Variants of a minibinder against a Bacteroidota rubrerythrin family protein

The target was a rubrerythrin family protein from Bacteroidota.

Target sequence: MAYTKSTSDSKSRTAGKSKNRTSVSRGVGKSNSILQTFFYESLKDIYWAEKQLTKALPKMQKAATTPELKAAIEEHIAQTKEQVGRLEEVFQLMERKVQAKKCDAMEGLIKKGESIIEETEDGTMTRDVGIIMAAQKVEHYEIATYGGLVQIATVLGEDEVVKLLNQTLEEEKETDAGLSEIAENKINWQAEQEGEEREEE

Starting minibinder sequence: MSLKRLRKYVSNTLKFLARFLKRRDKSFAREIERARKAGLSLKELEKFFKRARKRAEKGSKAVAAVFEELEKRVKKVRKKLQ

Structure prediction before any mutation:
């Protein structure tokens, strides 16, 4: 039920006369206008967040110690740039202006990541443990956000928007899983160093 | 490190790389996964990692660095087993 809601408002007097002029969504017979407004505000919020991440992730990659973590962040930078463009496509499908609105949550998460880099020593495993923790907090914020947006878009009947947002949701889940895998392999790597020391004795 | 520990480390790392590369370079990801499952000798692994590093350098210095680390660790274990 994508945009079919737009033209069924002819019960209103003057609202009907403005259809081909306003192009604006009008109130339909149900309360979707409040939900649509919340959805649009939420899109602006996550759009800002994704754009900020394209700037923050390269710094995180440079700060990372292990090449495995650097490779994972490198892939996610490329994905995030695609996700910015995908959100712009979502705005177009919604027939709304592409706009960013400051996301306080993401700003805080990025600042925490910066603090970890500032407070840990370059080249250490502790640095990478901290970076993985910060990155997974970002991923879980995005998973929660996109999960909510998919559900809202479903209710609004925006089938193509649902497909685009769900694609990003699945990508964020894959990134989170990859970070968990690196963390687990890093623990195994530390165990290997302990075993290597025993063998050398 | 023991040979058993090395093989587990190699297997886990190749699994991650294949997953990571699946979108960017599907044929490379498949090659890595096949090598992971092939039961290669340490000599064969060293050769594979050398070739894979060179291939990865065209696309990602980070991925190439992972293969460089794998090559170094295989060499170290081979030297101990002489």
């Amino acid at each position: 039920m994508a945009y079919t809601k737009s033209t069924s408002d002819s019960k209103s007097r003057t609202a009907g006369k403005s259809k081909n002029r306003t192009s604006v969504s009008r109130g339909v017979g149900k309360s979707n206008s409040i939900l649509q407004t919340f959805f649009y505000e939420s899109l602006k919020d996550i759009y800002w967040a994704e754009k900020q991440l394209t700037k923050a992730l390269p710094k995180m990659q440079k700060a990372a110690t292990t090449p495995e973590l650097k490779a994972a962040i490198e892939e996610h930078i490329a994905q995030t740039k695609e996700q910015v463009g995908r959100l712009e496509e979502v705005f177009q499908l919604m027939e709304r202006k592409v706009q960013a609105k400051k996301c306080d949550a993401m700003e805080g998460l990025i600042k925490k990541g910066e603090s970890i880099i500032e407070e840990t020593e370059d080249g250490t495993m502790t640095r990478d443990v901290g970076i993985i923790m910060a990155a997974q907090k970002v991923e879980h914020y995005e998973i929660a956000t996109y999960g909510g947006l998919v559900q809202i878009a479903t209710v609004l009947g925006e089938d193509e928007v649902v497909k685009l947002l769900n694609q990003t949701l699945e990508e964020e889940k894959e990134t989170d899983a990859g970070l968990s895998e690196i963390a687990e392999n890093k623990i195994n790597w530390q165990a290997e160093q302990e075993g290597e020391e025993r063998e050398e004795e | 490190m023991s040979l058993k520990r090395l093989r587990k480390y190699v297997s886990n790392t190749l699994k991650f790389l294949a997953r990571f590369l699946k979108r960017r370079d599907k044929s490379f990801a498949r090659e890595i996964e096949r090598a992971r499952k092939a039961g290669l000798s340490l000599k064969e692994l060293e050769k594979f990692f050398k070739r894979a590093r060179k291939r990865a350098e065209k696309g990602s210095k980070a991925v190439a660095a992972v293969f460089e680390e794998l090559e170094k660790r295989v060499k170290k274990v081979r030297k101990k087993l002489q």

All structures, and all judgements of whether a mutation strengthened, weakened or maintained binding, were computed rather than measured.

Round 1 took the starting design as its template and introduced Y9F in helix 1 of the binder. Y9 donated a hydrogen bond to target E68 and lay against target W189. Predicted affinity fell sharply, and the mutation was discarded. The variant could not be placed reliably on the target. Because phenylalanine keeps the ring and lacks only the hydroxyl, the hydrogen bond was probably an important anchor.

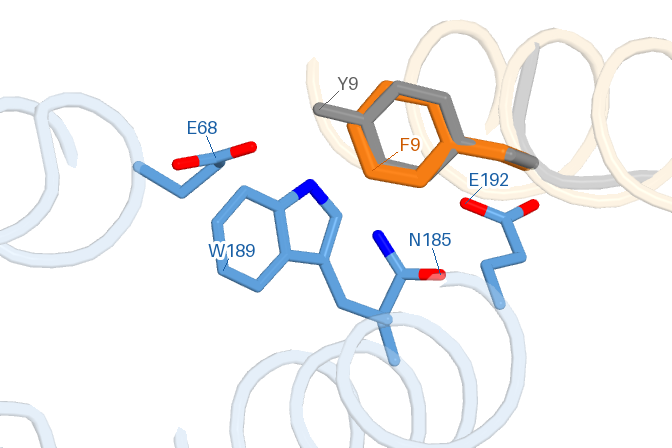
Y9F laid onto the template's pose, with the old side chain in gray, the new one in orange and target E68, N185, W189 and E192 in blue. Dashes in these pictures mark polar contacts in a single prediction; the description keeps to bonds found in a majority of the models.

Round 2 combined L6V in helix 1 with K76G in helix 4. L6 only grazed target E192, while K76 formed a salt bridge with target E196. The pair gave a predicted gain and became the template. V6 brushed target W189, and G76 had no lasting contact. Binder N12 gained a hydrogen bond to target N185, and binder K80 lost its salt bridge with target E200. A subtle reseating of helix 1 may have helped, but neither mutation could be credited alone.

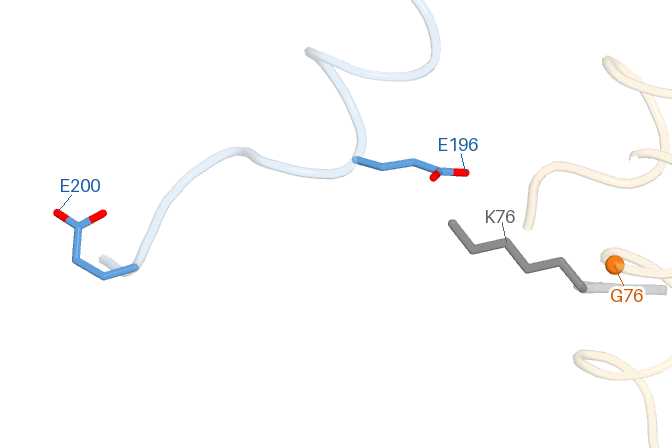
K76G, shown with target E196 and E200.

Round 3 paired K22I in helix 1 with K80T in helix 4. K22 had marginal contact with target E174, and K80 had no consistent partner. Predicted affinity was essentially unchanged, so the template was kept. Neither new side chain engaged the target, and binder R23 lost a salt bridge with target E82, which apparently mattered little.

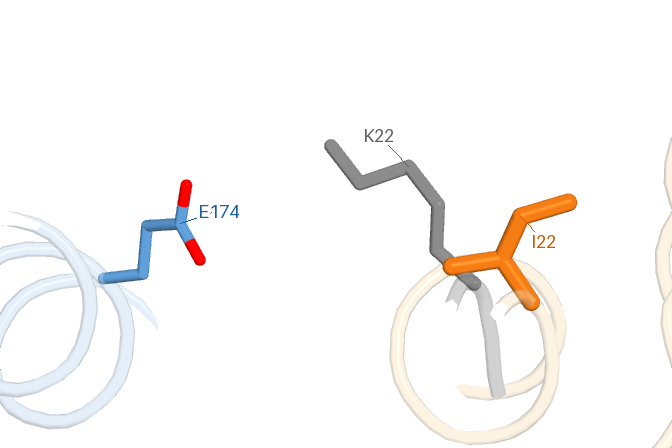
K22I, shown with target E174.

Round 4 tested S2A in the binder's N-terminal loop, where the serine made no persistent contact with the target. The variant was level with the template by the score and was not adopted. Alanine also found no partner, suggesting that the hydroxyl had contributed little.

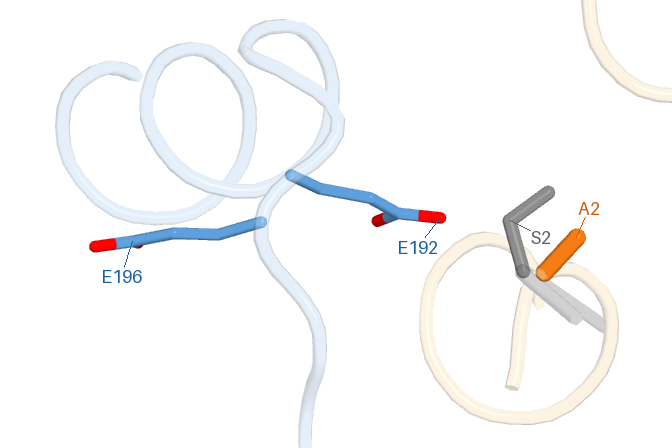
S2A, with target E192 and E196 in view.

Round 5 introduced V66S in helix 4, where the valine rested against target P67 and E68. The modelled interaction became much weaker, and valine was retained. No dependable binding arrangement emerged for the variant. Serine is smaller and polar, so it probably left this patch poorly covered while bringing a hydroxyl that is costly to remove from water.

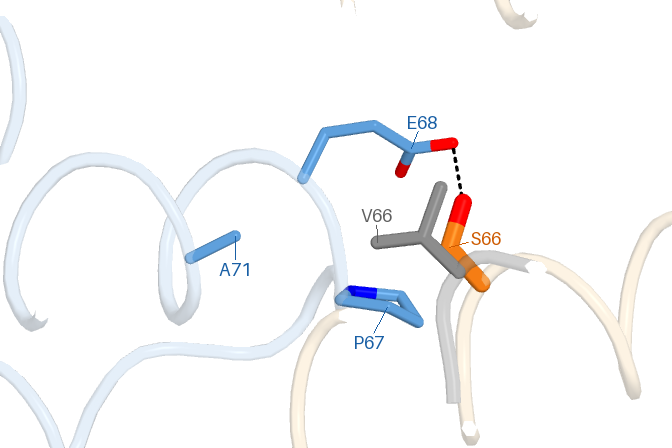
V66S, shown with target P67, E68 and A71.

Round 6 made the mutation S2N, again replacing the loop serine that had no regular partner on the target. There was neither a predicted gain nor a loss, and the template stood. Asparagine remained disengaged as well. Together with S2A, this suggested a tolerant position outside the working interface.

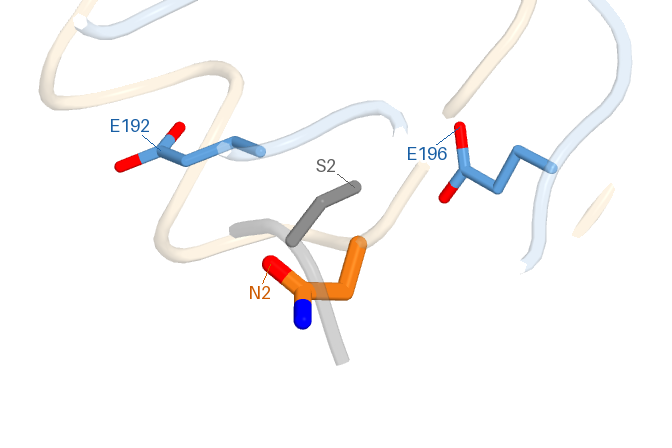
S2N, with target E192 and E196 in view.

Round 7 combined K22L with S60Y, in the loop leading into helix 4. K22 lightly touched target E174, and S60 was hydrogen-bonded to target E74. The variant was expected to be a far weaker binder and was dropped. Its position on the target was uncertain. Since isoleucine had been tolerated at binder position 22, the likelier cause was a bulky tyrosine displacing the serine's short hydrogen bond, although the two mutations were not separated.

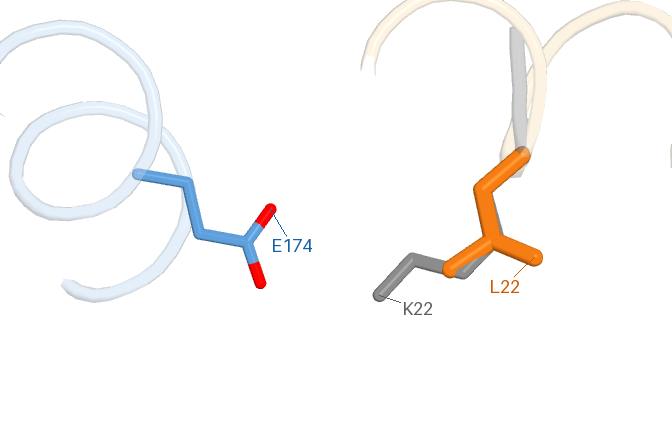
K22L laid onto the template's pose, shown with target E174.

Round 8 paired R24E in helix 1 with V63L in helix 4. R24 formed salt bridges with target E74 and E75, while V63 just reached target A71. A large predicted loss followed, and neither mutation was kept. The model gave no trustworthy complex. A glutamate facing two target glutamates would plausibly be repelled, but crowding by the larger leucine could also have contributed.

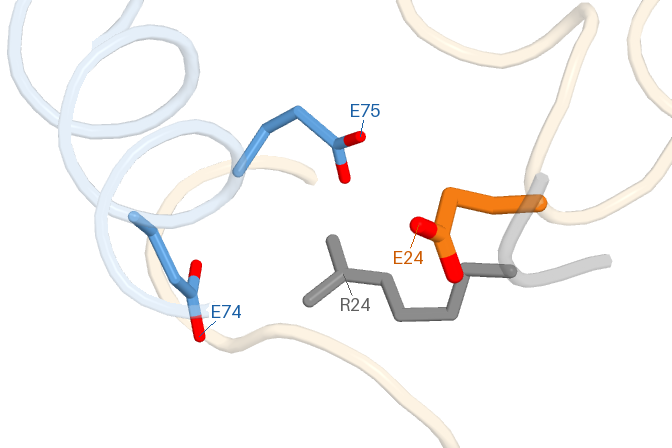
R24E, shown with target E74 and E75.

Round 9 tested K80R near the end of helix 4, where the template's lysine held no stable contact. The modelled interaction was about as strong as before, and lysine stayed. The arginine lay against target E196 and formed salt bridges with target E196 and E199. Such peripheral ion pairs compete with water, which may explain why the added contacts brought no evident benefit.

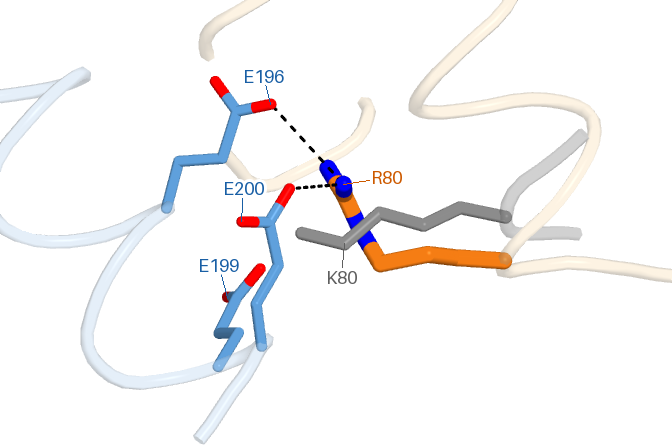
K80R, shown with target E196, E199 and E200.

Round 10 introduced T13R in helix 1, replacing a threonine that was hydrogen-bonded to target N185. The variant was greatly inferior by the score and was set aside. It had no well-defined placement on the target. The site lay between binder Y9 and F16 on the contact face, where a long, charged arginine probably could neither fit nor reproduce the threonine's bond.

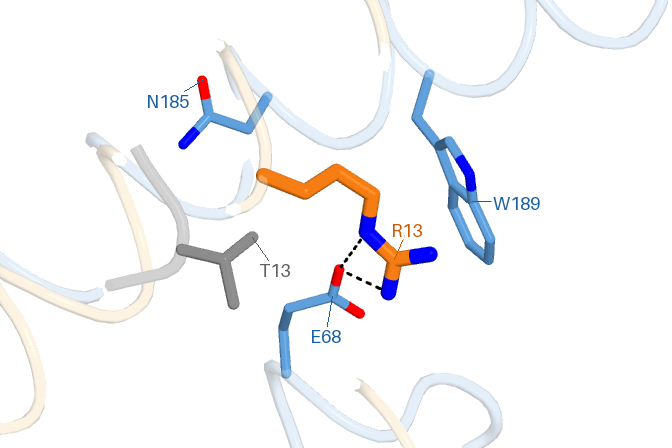
T13R, with target E68, N185 and W189 in view.

Round 11 made the mutation A65V in helix 4, where alanine made only glancing contact with target P67. Predicted affinity dropped steeply, leaving the template as it was. The variant's contacts could not be assigned with confidence. A light contact need not mean spare room, and the branched valine may have held the helix away from the proline.

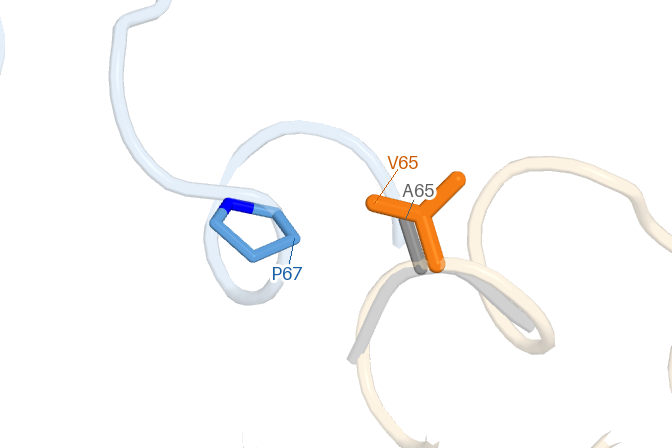
A65V, shown with target P67.

Round 12 tested R24K, replacing the arginine that paired with target E74 and E75. The variant was expected to be a weaker binder, so arginine was retained. No reliable complex was obtained. As lysine preserves the positive charge, the site seemed to depend on something more, perhaps arginine's reach or the several hydrogen bonds that its flat guanidinium group can donate.

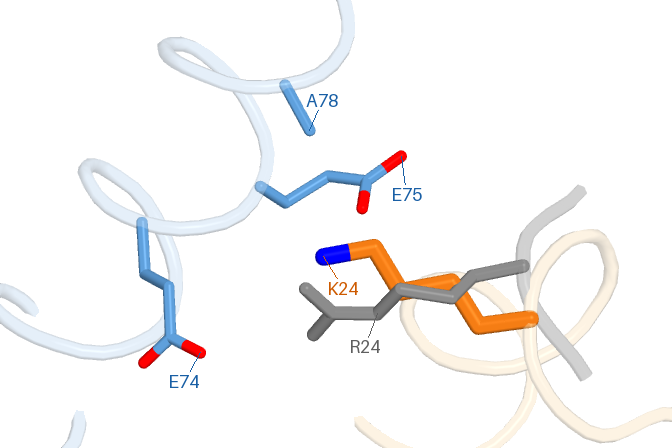
R24K, shown with target E74, E75 and A78.

Round 13 introduced F20L in helix 1, where the ring sat against target A71, A72, E75 and I182. Predicted affinity rose markedly, and the variant became the template. Leucine touched only target A71 and E75. Binder K80 regained its salt bridge with target E200, while binder E69 came near the like-charged target E68. These contacts did not readily explain so large a gain. One possibility was that the smaller side chain let the helices settle together with less strain.

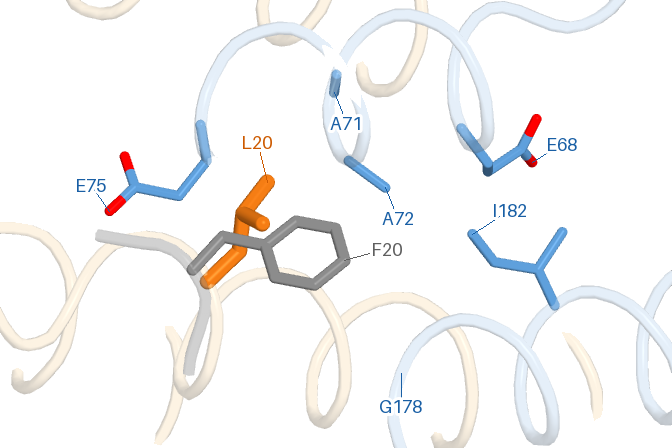
F20L, shown with target E68, A71, A72, E75, G178 and I182.

Round 14 tested R19E in helix 1, reversing the charge of a residue that formed a salt bridge with target E181. Predicted affinity held roughly steady, and the mutation was not carried forward. The glutamate had no lasting partner, and binder R23 also lost its salt bridge with target E171. Both ion pairs therefore appeared dispensable, possibly because they were exposed to solvent.

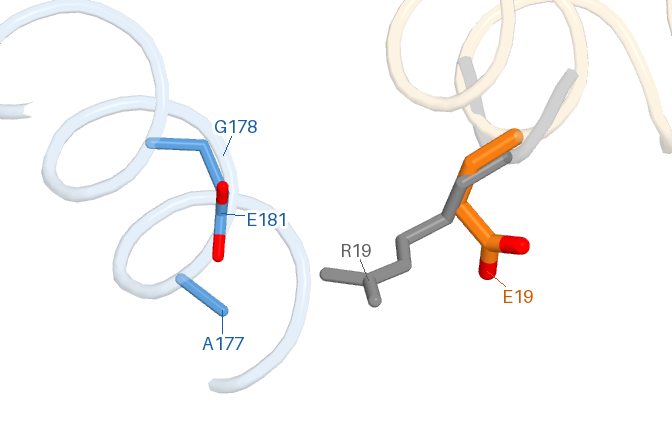
R19E, with target A177, G178 and E181 in view.

Round 15 made the mutation R73A in helix 4, where arginine leaned on target W189. The variant was superior by the score and was taken as the template. Alanine preserved the contact with the tryptophan, and binder M1 now lay against it too. A methyl group was apparently sufficient here, and removing the long, charged chain may have eased nonpolar packing around the indole ring.

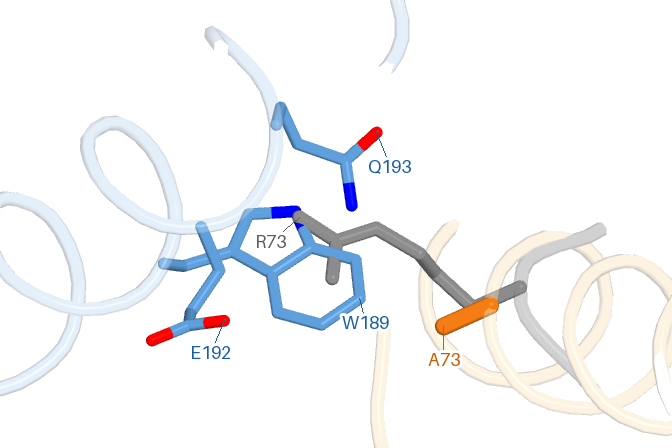
R73A, shown with target W189, E192 and Q193.

Round 16 introduced R24F. In this template, R24 lay along target E75 and formed salt bridges with target E75 and E82. The modelled interaction got weaker, and the template was unchanged. Phenylalanine still rested on target E75 but could form no salt bridge, while binder M1 gained a contact with target Q193. Taken with R24K, this suggested that neither packing nor charge alone could stand in for arginine on this acidic patch.

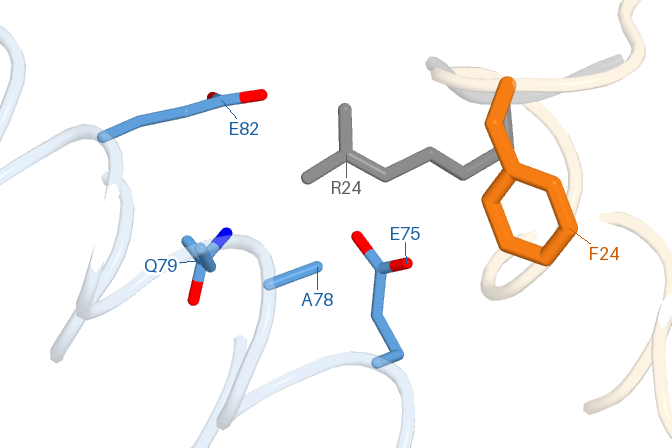
R24F, shown with target E75, A78, Q79 and E82.

Round 17 tested R23Q in helix 1, where arginine both packed against target E171 and formed a salt bridge with it. The variant was expected to bind about as well as the template and was not adopted. Glutamine made a hydrogen bond to the same glutamate, so a neutral polar contact seemed adequate at this position.

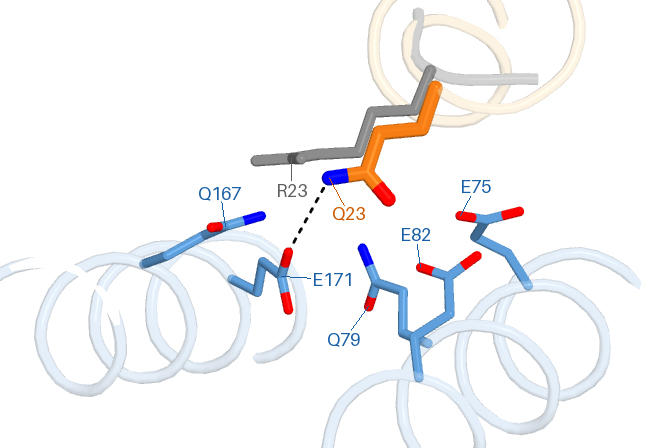
R23Q, with target E75, Q79, E82, Q167 and E171 in view.

The best design overall was the template from round 15, which carried L6V, F20L, R73A and K76G. It was expected to be a much stronger binder than the starting design, and its interface was predicted with confidence.

Final minibinder sequence: MSLKRVRKYVSNTLKFLARLLKRRDKSFAREIERARKAGLSLKELEKFFKRARKRAEKGSKAVAAVFEELEKAVKGVRKKLQ

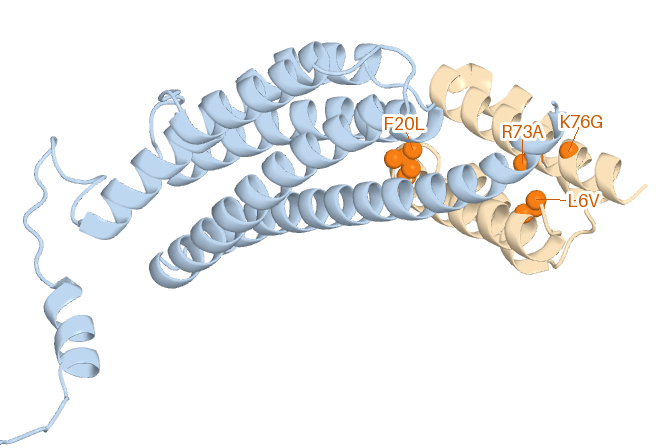
The whole final complex, with the target in pale blue, the binder in pale orange and the side chains that differ from the start as orange spheres.

Overall, the predictions favored a binder whose helices 1 and 4 fitted closely against the helical target surface spanning P67 to E82 and E171 to E196. On binder helix 1, they favored tyrosine at position 9, with its hydroxyl directed at target E68, and a compact threonine at position 13, bonded to target N185. Leucine was preferred to phenylalanine at position 20, against target A71 and E75, and arginine to lysine or phenylalanine at position 24, facing the acidic patch around target E75. Binder F16 covered target E68, A72 and I182, but was never varied.

On binder helix 4, the predictions favored small nonpolar side chains: A65 and V66 against target P67, and A73 against target W189. The nearby binder S60, bonded to target E74, probably also needed to stay small and polar. Binder V6 and G76 were supported only as a pair, while positions 2, 19, 22, 23 and 80 accepted substitutions with little predicted effect.

The changes to avoid were removing the hydroxyl at binder position 9, adding bulk at 13, 65 and probably 60, placing a small polar residue at 66, and replacing the arginine at 24. Although the target surface was rich in glutamate, salt bridges away from binder position 24 appeared to count for less in the predictions than close packing and well-placed hydrogen bonds.